# Substitutions in a nanobody designed against a Dyadobacter Dabb family protein

The starting design was a 126-residue nanobody (VHH) modelled against a Dabb family protein from Dyadobacter. All structures and effects on binding were computed, not measured.

Target sequence: MFVHNVFFWLKDKENEESRKALHAGLETLKGIESIVSVYIGTPASTRRPVIDASYDFAEIMIFDDEAGHDVYQIHPLHTKFVEDCAHLWEKVVIYDVEA

Starting nanobody: QVQLVESGGGLVQAGGSLRLSCAASGRTYNLPIMGWFRQAPGKEREIVGAINLGRGITYYADSVRGRVTISRDYAQNTVYLQMNSLKPEDTAVYYCAALEETYNPRTGKLKQKLYWGQGTQVTVSS

In silico complex, binder last:
Amino acid sequence: MFVHNVFFWLKDKENEESRKALHAGLETLKGIESIVSVYIGTPASTRRPVIDASYDFAEIMIFDDEAGHDVYQIHPLHTKFVEDCAHLWEKVVIYDVEA
Amino acid sequence: QVQLVESGGGLVQAGGSLRLSCAASGRTYNLPIMGWFRQAPGKEREIVGAINLGRGITYYADSVRGRVTISRDYAQNTVYLQMNSLKPEDTAVYYCAALEETYNPRTGKLKQKLYWGQGTQVTVSS
Repeated sequence: MFVHNVFFWLKDKENEESRKALHAGLETLKGIESIVSVYIGTPASTRRPVIDASYDFAEIMIFDDEAGHDVYQIHPLHTKFVEDCAHLWEKVVIYDVEA
Repeated sequence: QVQLVESGGGLVQAGGSLRLSCAASGRTYNLPIMGWFRQAPGKEREIVGAINLGRGITYYADSVRGRVTISRDYAQNTVYLQMNSLKPEDTAVYYCAALEETYNPRTGKLKQKLYWGQGTQVTVSS
């Protein structure tokens, strides 16, 4: 199992149009056939010193293996998402997990 | 900045085999993934398979699994698609694609660009 965890920091986190645009863009990725499960969300309300709640959106995607993730990356829907939405964020951090 | 040239398409009888080639040139340094897509008339372009150029891990779509193999030649920057047991429904224009990824560690910015070849026709007759 390959888990692709992506965390986004928006340039303007108070801009509701930017937040809606990023969310809608992330939803388009659900059309990519190699995805087993996808979860799109925002930071939970938990606040402990060890918790990094500074991101604005998280995307958690589950694939059967690394090959499924590679298909996701080269898929035209994914490259279109990056083209359309990359201007909205200032930072992206990714943690890929193999289980 | 990356050019992809497919070759090896043509007419083949059902049950036959073809080997497609995709030669990459230009700035090929940061191409982590290459892949093969196909588009039959009146249909959407669909994935056939992909190869991770770092580890050589391959993916194949269910419709072709067991009948195709992707391989690479690093010396020539070329990726191959070997297709066996071809069926009339495999008739399509086959496109090579390459994902270019660049990351600027100073600014933290990530850019991705997908390059396409011109395509090569594969026709499978019954």

Residues are numbered sequentially along each chain, without an antibody numbering scheme. The nanobody sat on a largely helical stretch of the target, from Glu66 to Val82. From CDR2, Arg55 formed a salt bridge with target Glu66, Asn52 hydrogen-bonded to Asp70, and Ile57 and Tyr59 covered Ala67. Binder Ile33, Leu99 and Leu114 surrounded target Ile74, while framework Phe37 and Trp116 met Pro76. Each design was made from, and compared with, the best one so far, termed the parent.

## G35I + L99F

In the starting design, Gly35 of CDR1 grazed target Ile74, and Leu99 of CDR3 lay against Gln73 and Ile74. The predicted verdict on G35I + L99F was a loss. The variant could not be placed reliably on the target. Both substitutions added bulk near Ile74, so crowding was plausible, although neither was tested alone.

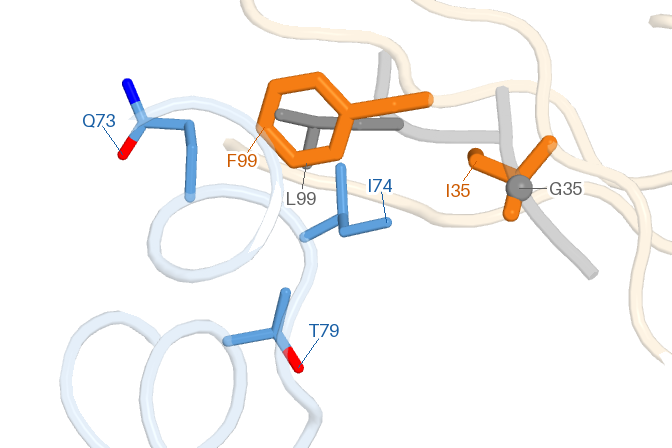
G35I + L99F near target Gln73, Ile74 and Thr79, with old side chains gray, new ones orange and target residues blue. Dashes in these pictures mark polar contacts in a single prediction; the text counts only contacts that most of the models share.

## Y59F + A97V

Binder Tyr59 rested on target Ala67 and Val71, and Ala97 of CDR3 just reached Ile74. Predicted affinity for Y59F + A97V was essentially unaltered, and the parent was kept. Both new residues retained the old contacts, suggesting that the tyrosine hydroxyl was dispensable in this pose. Elsewhere, the framework gained contact with target Ile74, while some contact with Pro76 and His78 was lost.

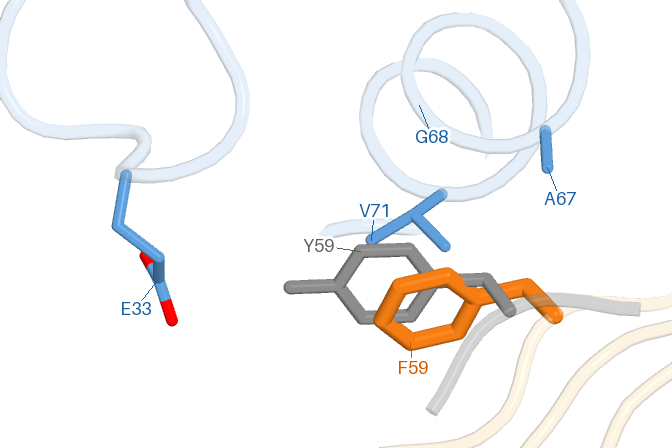
Y59F beside target Glu33, Ala67, Gly68 and Val71.

## N30D + P32Y

Neither Asn30 nor Pro32 of CDR1 touched the target consistently. With N30D + P32Y, the nanobody was predicted to bind better, and this design became the parent. The new residues made no steady contact either, leaving the gain unexplained by the interface. Replacing a rigid proline may have let the loop settle differently, but the two substitutions were not separated.

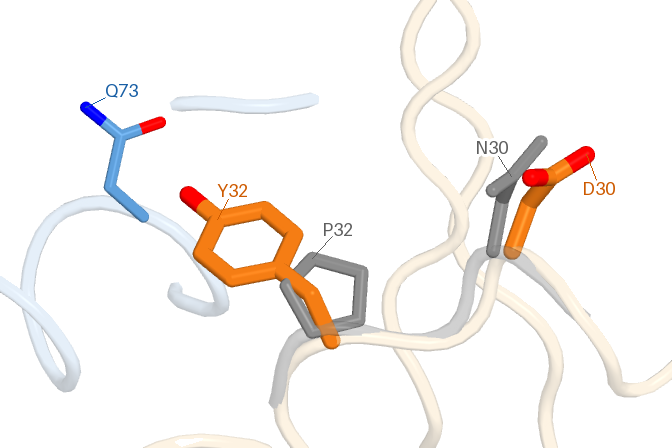
N30D + P32Y near target Gln73.

## M34Q + G35L + K109R

Binder Met34 and Gly35 lay at the edge of contact with target Ile74, whereas Lys109 of CDR3 had no regular partner. The computed verdict on M34Q + G35L + K109R was a large loss, and no dependable pose emerged. A second large side chain at position 35 had now accompanied a decline, consistent with limited room there. Position 34 usually faces the nanobody core, so a polar glutamine could also have contributed.

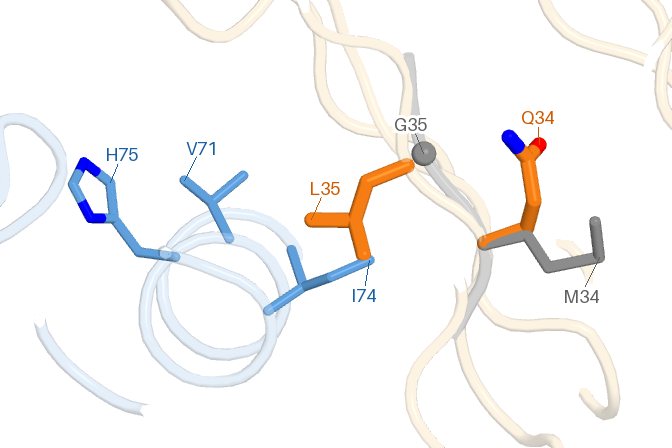
M34Q + G35L laid onto the parent's pose, with target Val71, Ile74 and His75.

## I33V

Ile33 of CDR1 lay against target Asp70 and Ile74. Expected affinity was about the same after I33V, which was not adopted. Valine kept both contacts, so the extra carbon of isoleucine apparently added little. Binder Tyr32 gained a hydrogen bond to target Asp70 and contact with Gln73, and Tyr59 reached Ser34, without evident benefit.

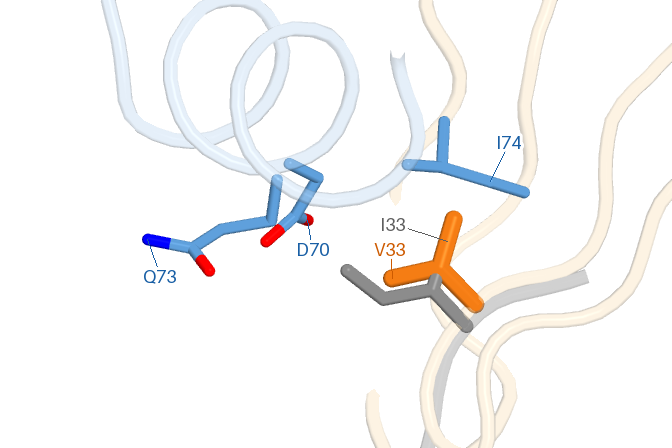
I33V beside target Asp70, Gln73 and Ile74.

## L114V

Leu114 of CDR3 spanned target Ile74, Pro76 and Thr79. After L114V, the nanobody was predicted to bind far better, and the substitution was carried forward.

Valine touched only Ile74, but contacts appeared elsewhere. Binder Phe37 met target His75, Tyr59 reached Ser34, and framework Ile47 formed a backbone hydrogen bond with Glu33. The longer leucine may have propped the nanobody away from the target, and shortening it could have let the framework seat more closely.

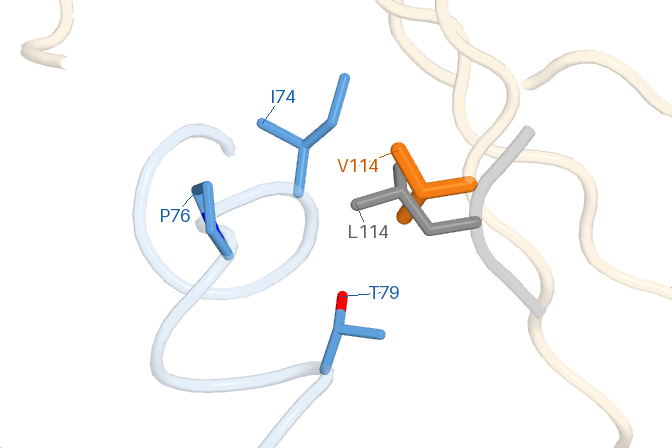
L114V beside target Ile74, Pro76 and Thr79.

## I33W + Y59I

In the new parent, Ile33 contacted target Asp70 and Ile74, and Tyr59 covered Ser34, Ala67, Gly68 and Val71. For I33W + Y59I, the prediction was a large loss. The model found no reliable binding arrangement. Tryptophan may have been too large for its site, or branched isoleucine a poor replacement for a flat ring; this design could not distinguish the two.

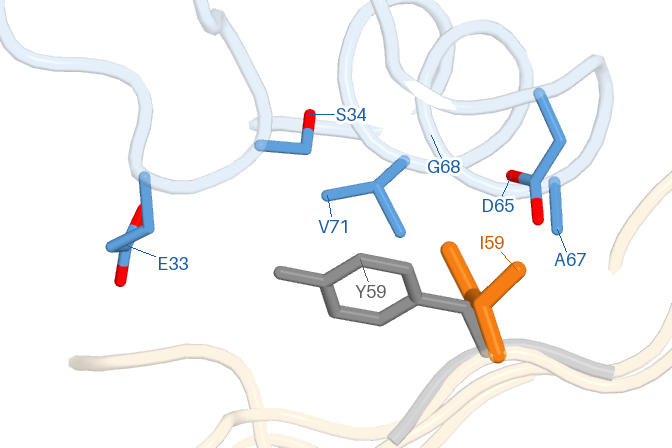
Y59I laid onto the parent's pose, with target Glu33, Ser34, Asp65, Ala67, Gly68 and Val71.

## Y59S

The ring of binder Tyr59 bridged target Ser34 and the helix carrying Ala67, Gly68 and Val71. Predicted affinity was severely compromised by Y59S. Serine reached only Ala67, and the framework contacts from Ile47 to target Glu33 and from Phe37 to His75 disappeared. The ring therefore seemed both to cover the shallow surface over Ala67 and Gly68 and to support the seating of the framework.

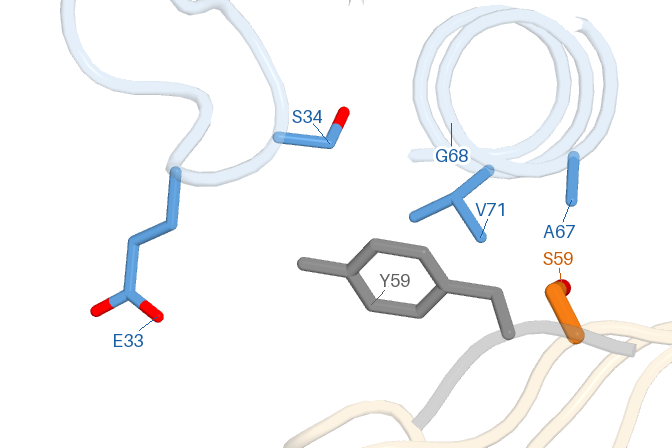
Y59S beside target Glu33, Ser34, Ala67, Gly68 and Val71.

## T102S

Thr102 of CDR3 had no persistent contact with the target. With T102S, the nanobody was expected to bind about as well as before, and the parent stood. Serine also stayed clear of the target, as might be expected for the removal of one methyl group outside the interface.

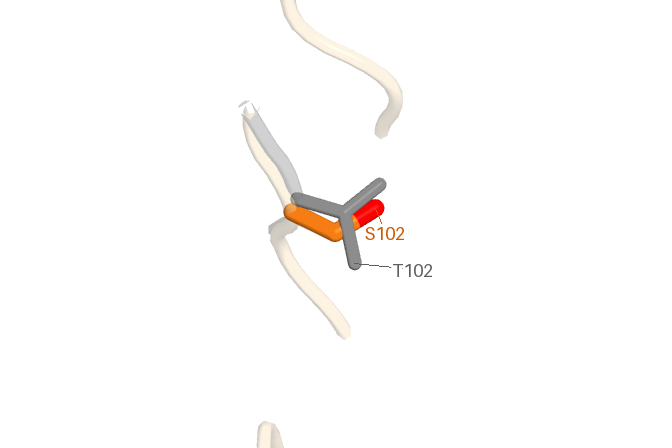
T102S, with no target residue close enough to be drawn.

## A50Y + Y59R + V114N

Binder Ala50 brushed target Val71, Tyr59 covered the patch from Ser34 to Val71, and Val114 contacted Ile74. The modelled verdict on A50Y + Y59R + V114N was a large loss, with no trustworthy pose. The design put bulk beside Val71, a charge over a largely nonpolar patch and an amide against Ile74. Any of these could have been responsible.

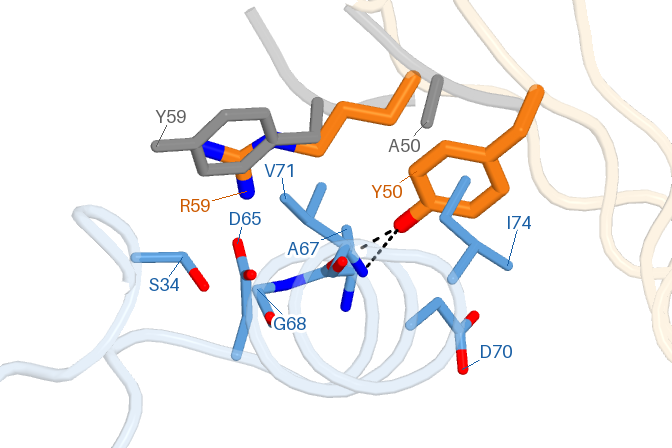
A50Y + Y59R with target Ser34, Asp65, Ala67, Gly68, Asp70, Val71 and Ile74.

## G54R + E101Q + Q112S

Gly54 of CDR2 had no steady partner. In CDR3, Glu101 grazed target Gln73 and Gln112 hydrogen-bonded to it. Predicted affinity improved with G54R + E101Q + Q112S, and all three were carried forward.

Gln101 took over the hydrogen bond to Gln73, while Arg54 and Ser112 made no regular contact. The neutral amide, which can both donate and accept, may have suited Gln73, and the more positive net charge may have suited this acidic face. No substitution was isolated, however. The gain came despite binder Glu46 now lying near the like-charged target Glu33.

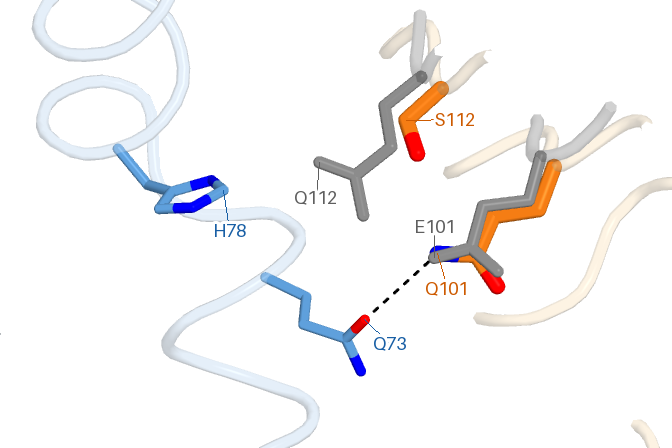
E101Q + Q112S beside target Gln73 and His78.

## I33V

In the updated parent, binder Ile33 still touched target Asp70 and Ile74. I33V left the nanobody with roughly the same predicted binding and was not retained. Valine kept Asp70 but no longer reached Ile74, while binder Arg55 added close contact with Glu66. The Ile74 contact from this position thus appeared to contribute little.

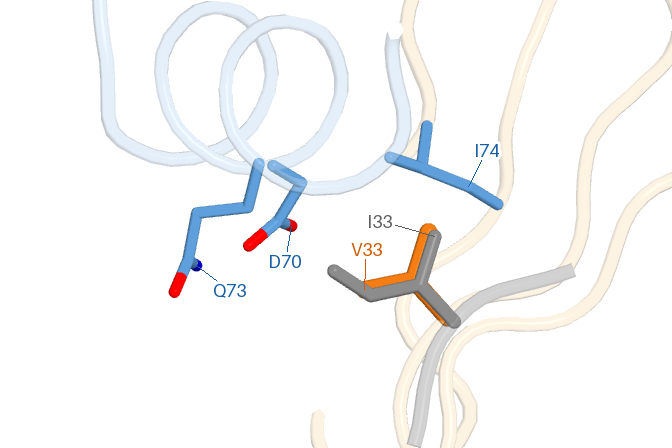
I33V beside target Asp70, Gln73 and Ile74.

## Y32L + R55I + L99K

Binder Tyr32 lightly touched target Glu66, Asp70 and Gln73, Arg55 was paired with Glu66, and Leu99 lay on Gln73 and Ile74. The computed result for Y32L + R55I + L99K was a large loss.

Leu32 had no steady contact, and Ile55 only skimmed Glu66. Lys99 kept the leucine's contacts and hydrogen-bonded to the side chain and backbone of Gln73, but binder Gln101 lost its bond there. The new bonds probably could not offset some combination of the lost salt bridge, the lost ring and a charge beside nonpolar Ile74.

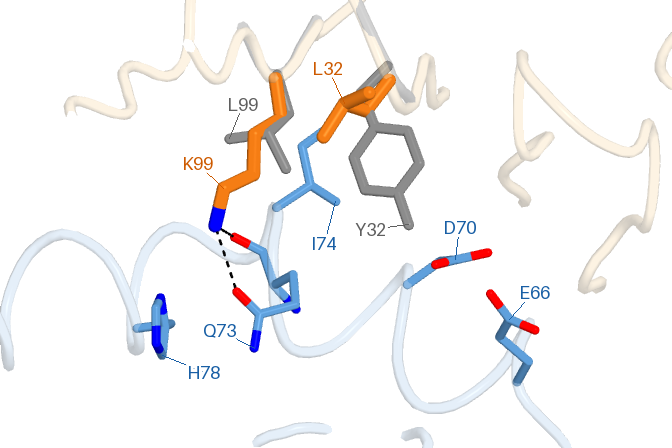
Y32L + L99K with target Glu66, Asp70, Gln73, Ile74 and His78.

## Y59N

Binder Tyr59 again lay across target Ser34, Ala67, Gly68 and Val71. Expected affinity fell sharply with Y59N. Asparagine retained Ala67 and Val71 only, and binder Ile47 lost its hold on target Glu33. As with serine, a short polar side chain seemed unable to span the patch or keep the framework against the target loop.

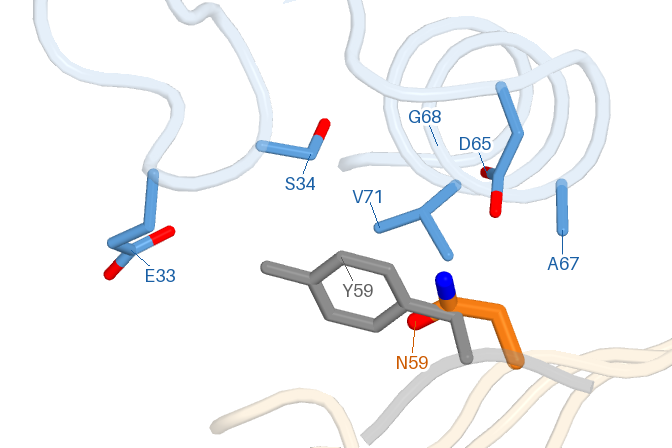
Y59N beside target Glu33, Ser34, Asp65, Ala67, Gly68 and Val71.

## R55S + V114L

Binder Arg55 formed the salt bridge to target Glu66, and Val114 touched Ile74. With R55S + V114L, the nanobody was predicted to bind far worse. Serine hardly reached Glu66. Leucine regained Pro76 and Thr79, while the Phe37 contact with target His75 and the Ile47 hydrogen bond to Glu33 vanished. This reversal supported the idea that leucine held the framework off, although the missing salt bridge may have shared in the loss.

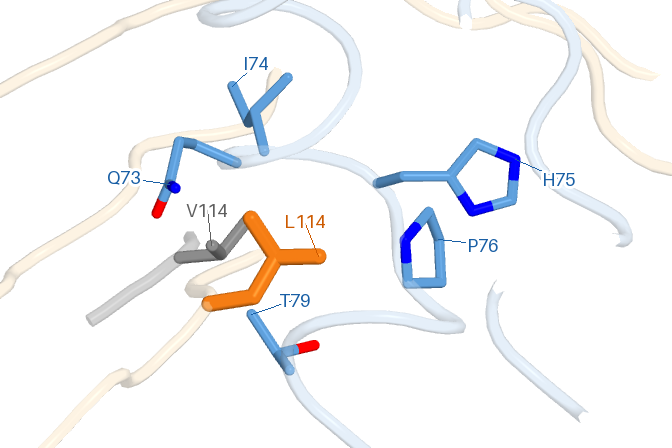
V114L beside target Gln73, Ile74, His75, Pro76 and Thr79.

## Y59I

Y59I was examined alone, replacing the binder ring that covered target Ser34, Ala67, Gly68 and Val71. The predicted verdict was a large loss, and no pose could be assigned with confidence. Since phenylalanine had been tolerated in an earlier background, aromatic shape probably mattered beyond simple hydrophobicity. Y59I could also have accounted for the outcome of I33W + Y59I, leaving the effect of tryptophan unresolved.

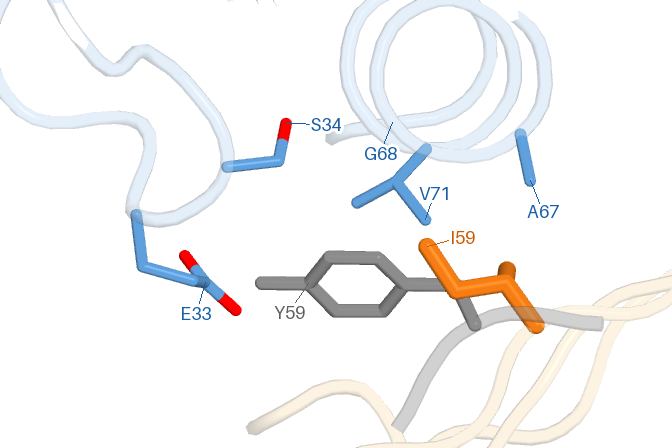
Y59I with target Glu33, Ser34, Ala67, Gly68 and Val71.

## I33V + T102S

Binder Ile33 contacted target Asp70 and Ile74, while Thr102 had no consistent partner. Modelled affinity for I33V + T102S was little changed, so the parent was kept. Val33 touched only Asp70, Ser102 remained outside the interface, and Arg55 again added contact with target Glu66. The two conservative substitutions were tolerated together, as they had been separately.

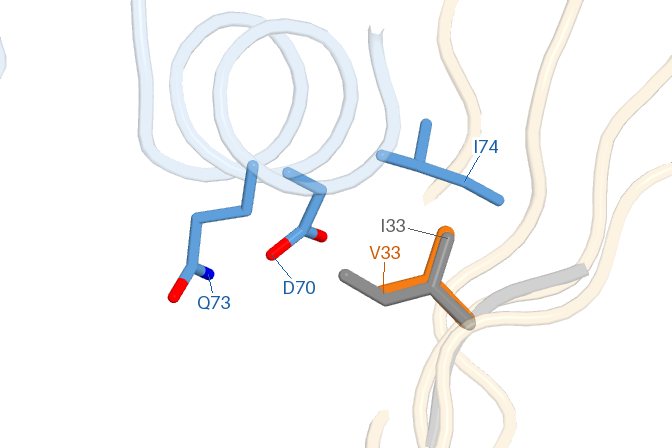
I33V beside target Asp70, Gln73 and Ile74.

## Final design and preferences of the target

The best design was N30D + P32Y + G54R + E101Q + Q112S + L114V. It had a confidently modelled interface and was predicted to bind far better than the starting nanobody.

Final nanobody: QVQLVESGGGLVQAGGSLRLSCAASGRTYDLYIMGWFRQAPGKEREIVGAINLRRGITYYADSVRGRVTISRDYAQNTVYLQMNSLKPEDTAVYYCAALEQTYNPRTGKLKSKVYWGQGTQVTVSS

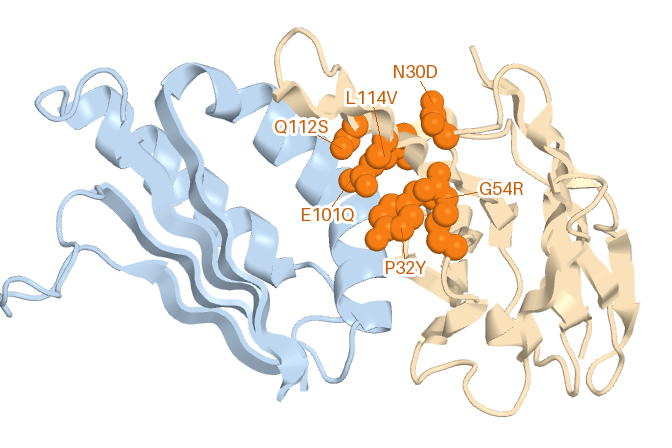
The final complex, with the target pale blue, the binder pale orange and side chains that differ from the start as orange spheres.

The predictions favored a compact nonpolar surface around target Ile74, supplied by binder Ile33, Phe37, Ala97, Leu99 and Val114, with Phe37 and Trp116 covering Pro76. Valine was clearly preferred to leucine at 114, apparently because it let binder Ile47 reach target Glu33. Position 33 accepted isoleucine or valine. Position 59 called for an aromatic ring over target Ala67, Gly68 and Val71.

Around this core, the favored design paired binder Arg55 with target Glu66, Asn52 with Asp70 and Gln101 with Gln73, although none of these pairs was tested in isolation. The clearest substitutions to avoid were serine, asparagine and isoleucine at 59. On weaker evidence from combined substitutions, the predictions also argued against bulk at 35 or 50, removal of Arg55, and polar or charged side chains facing target Ile74.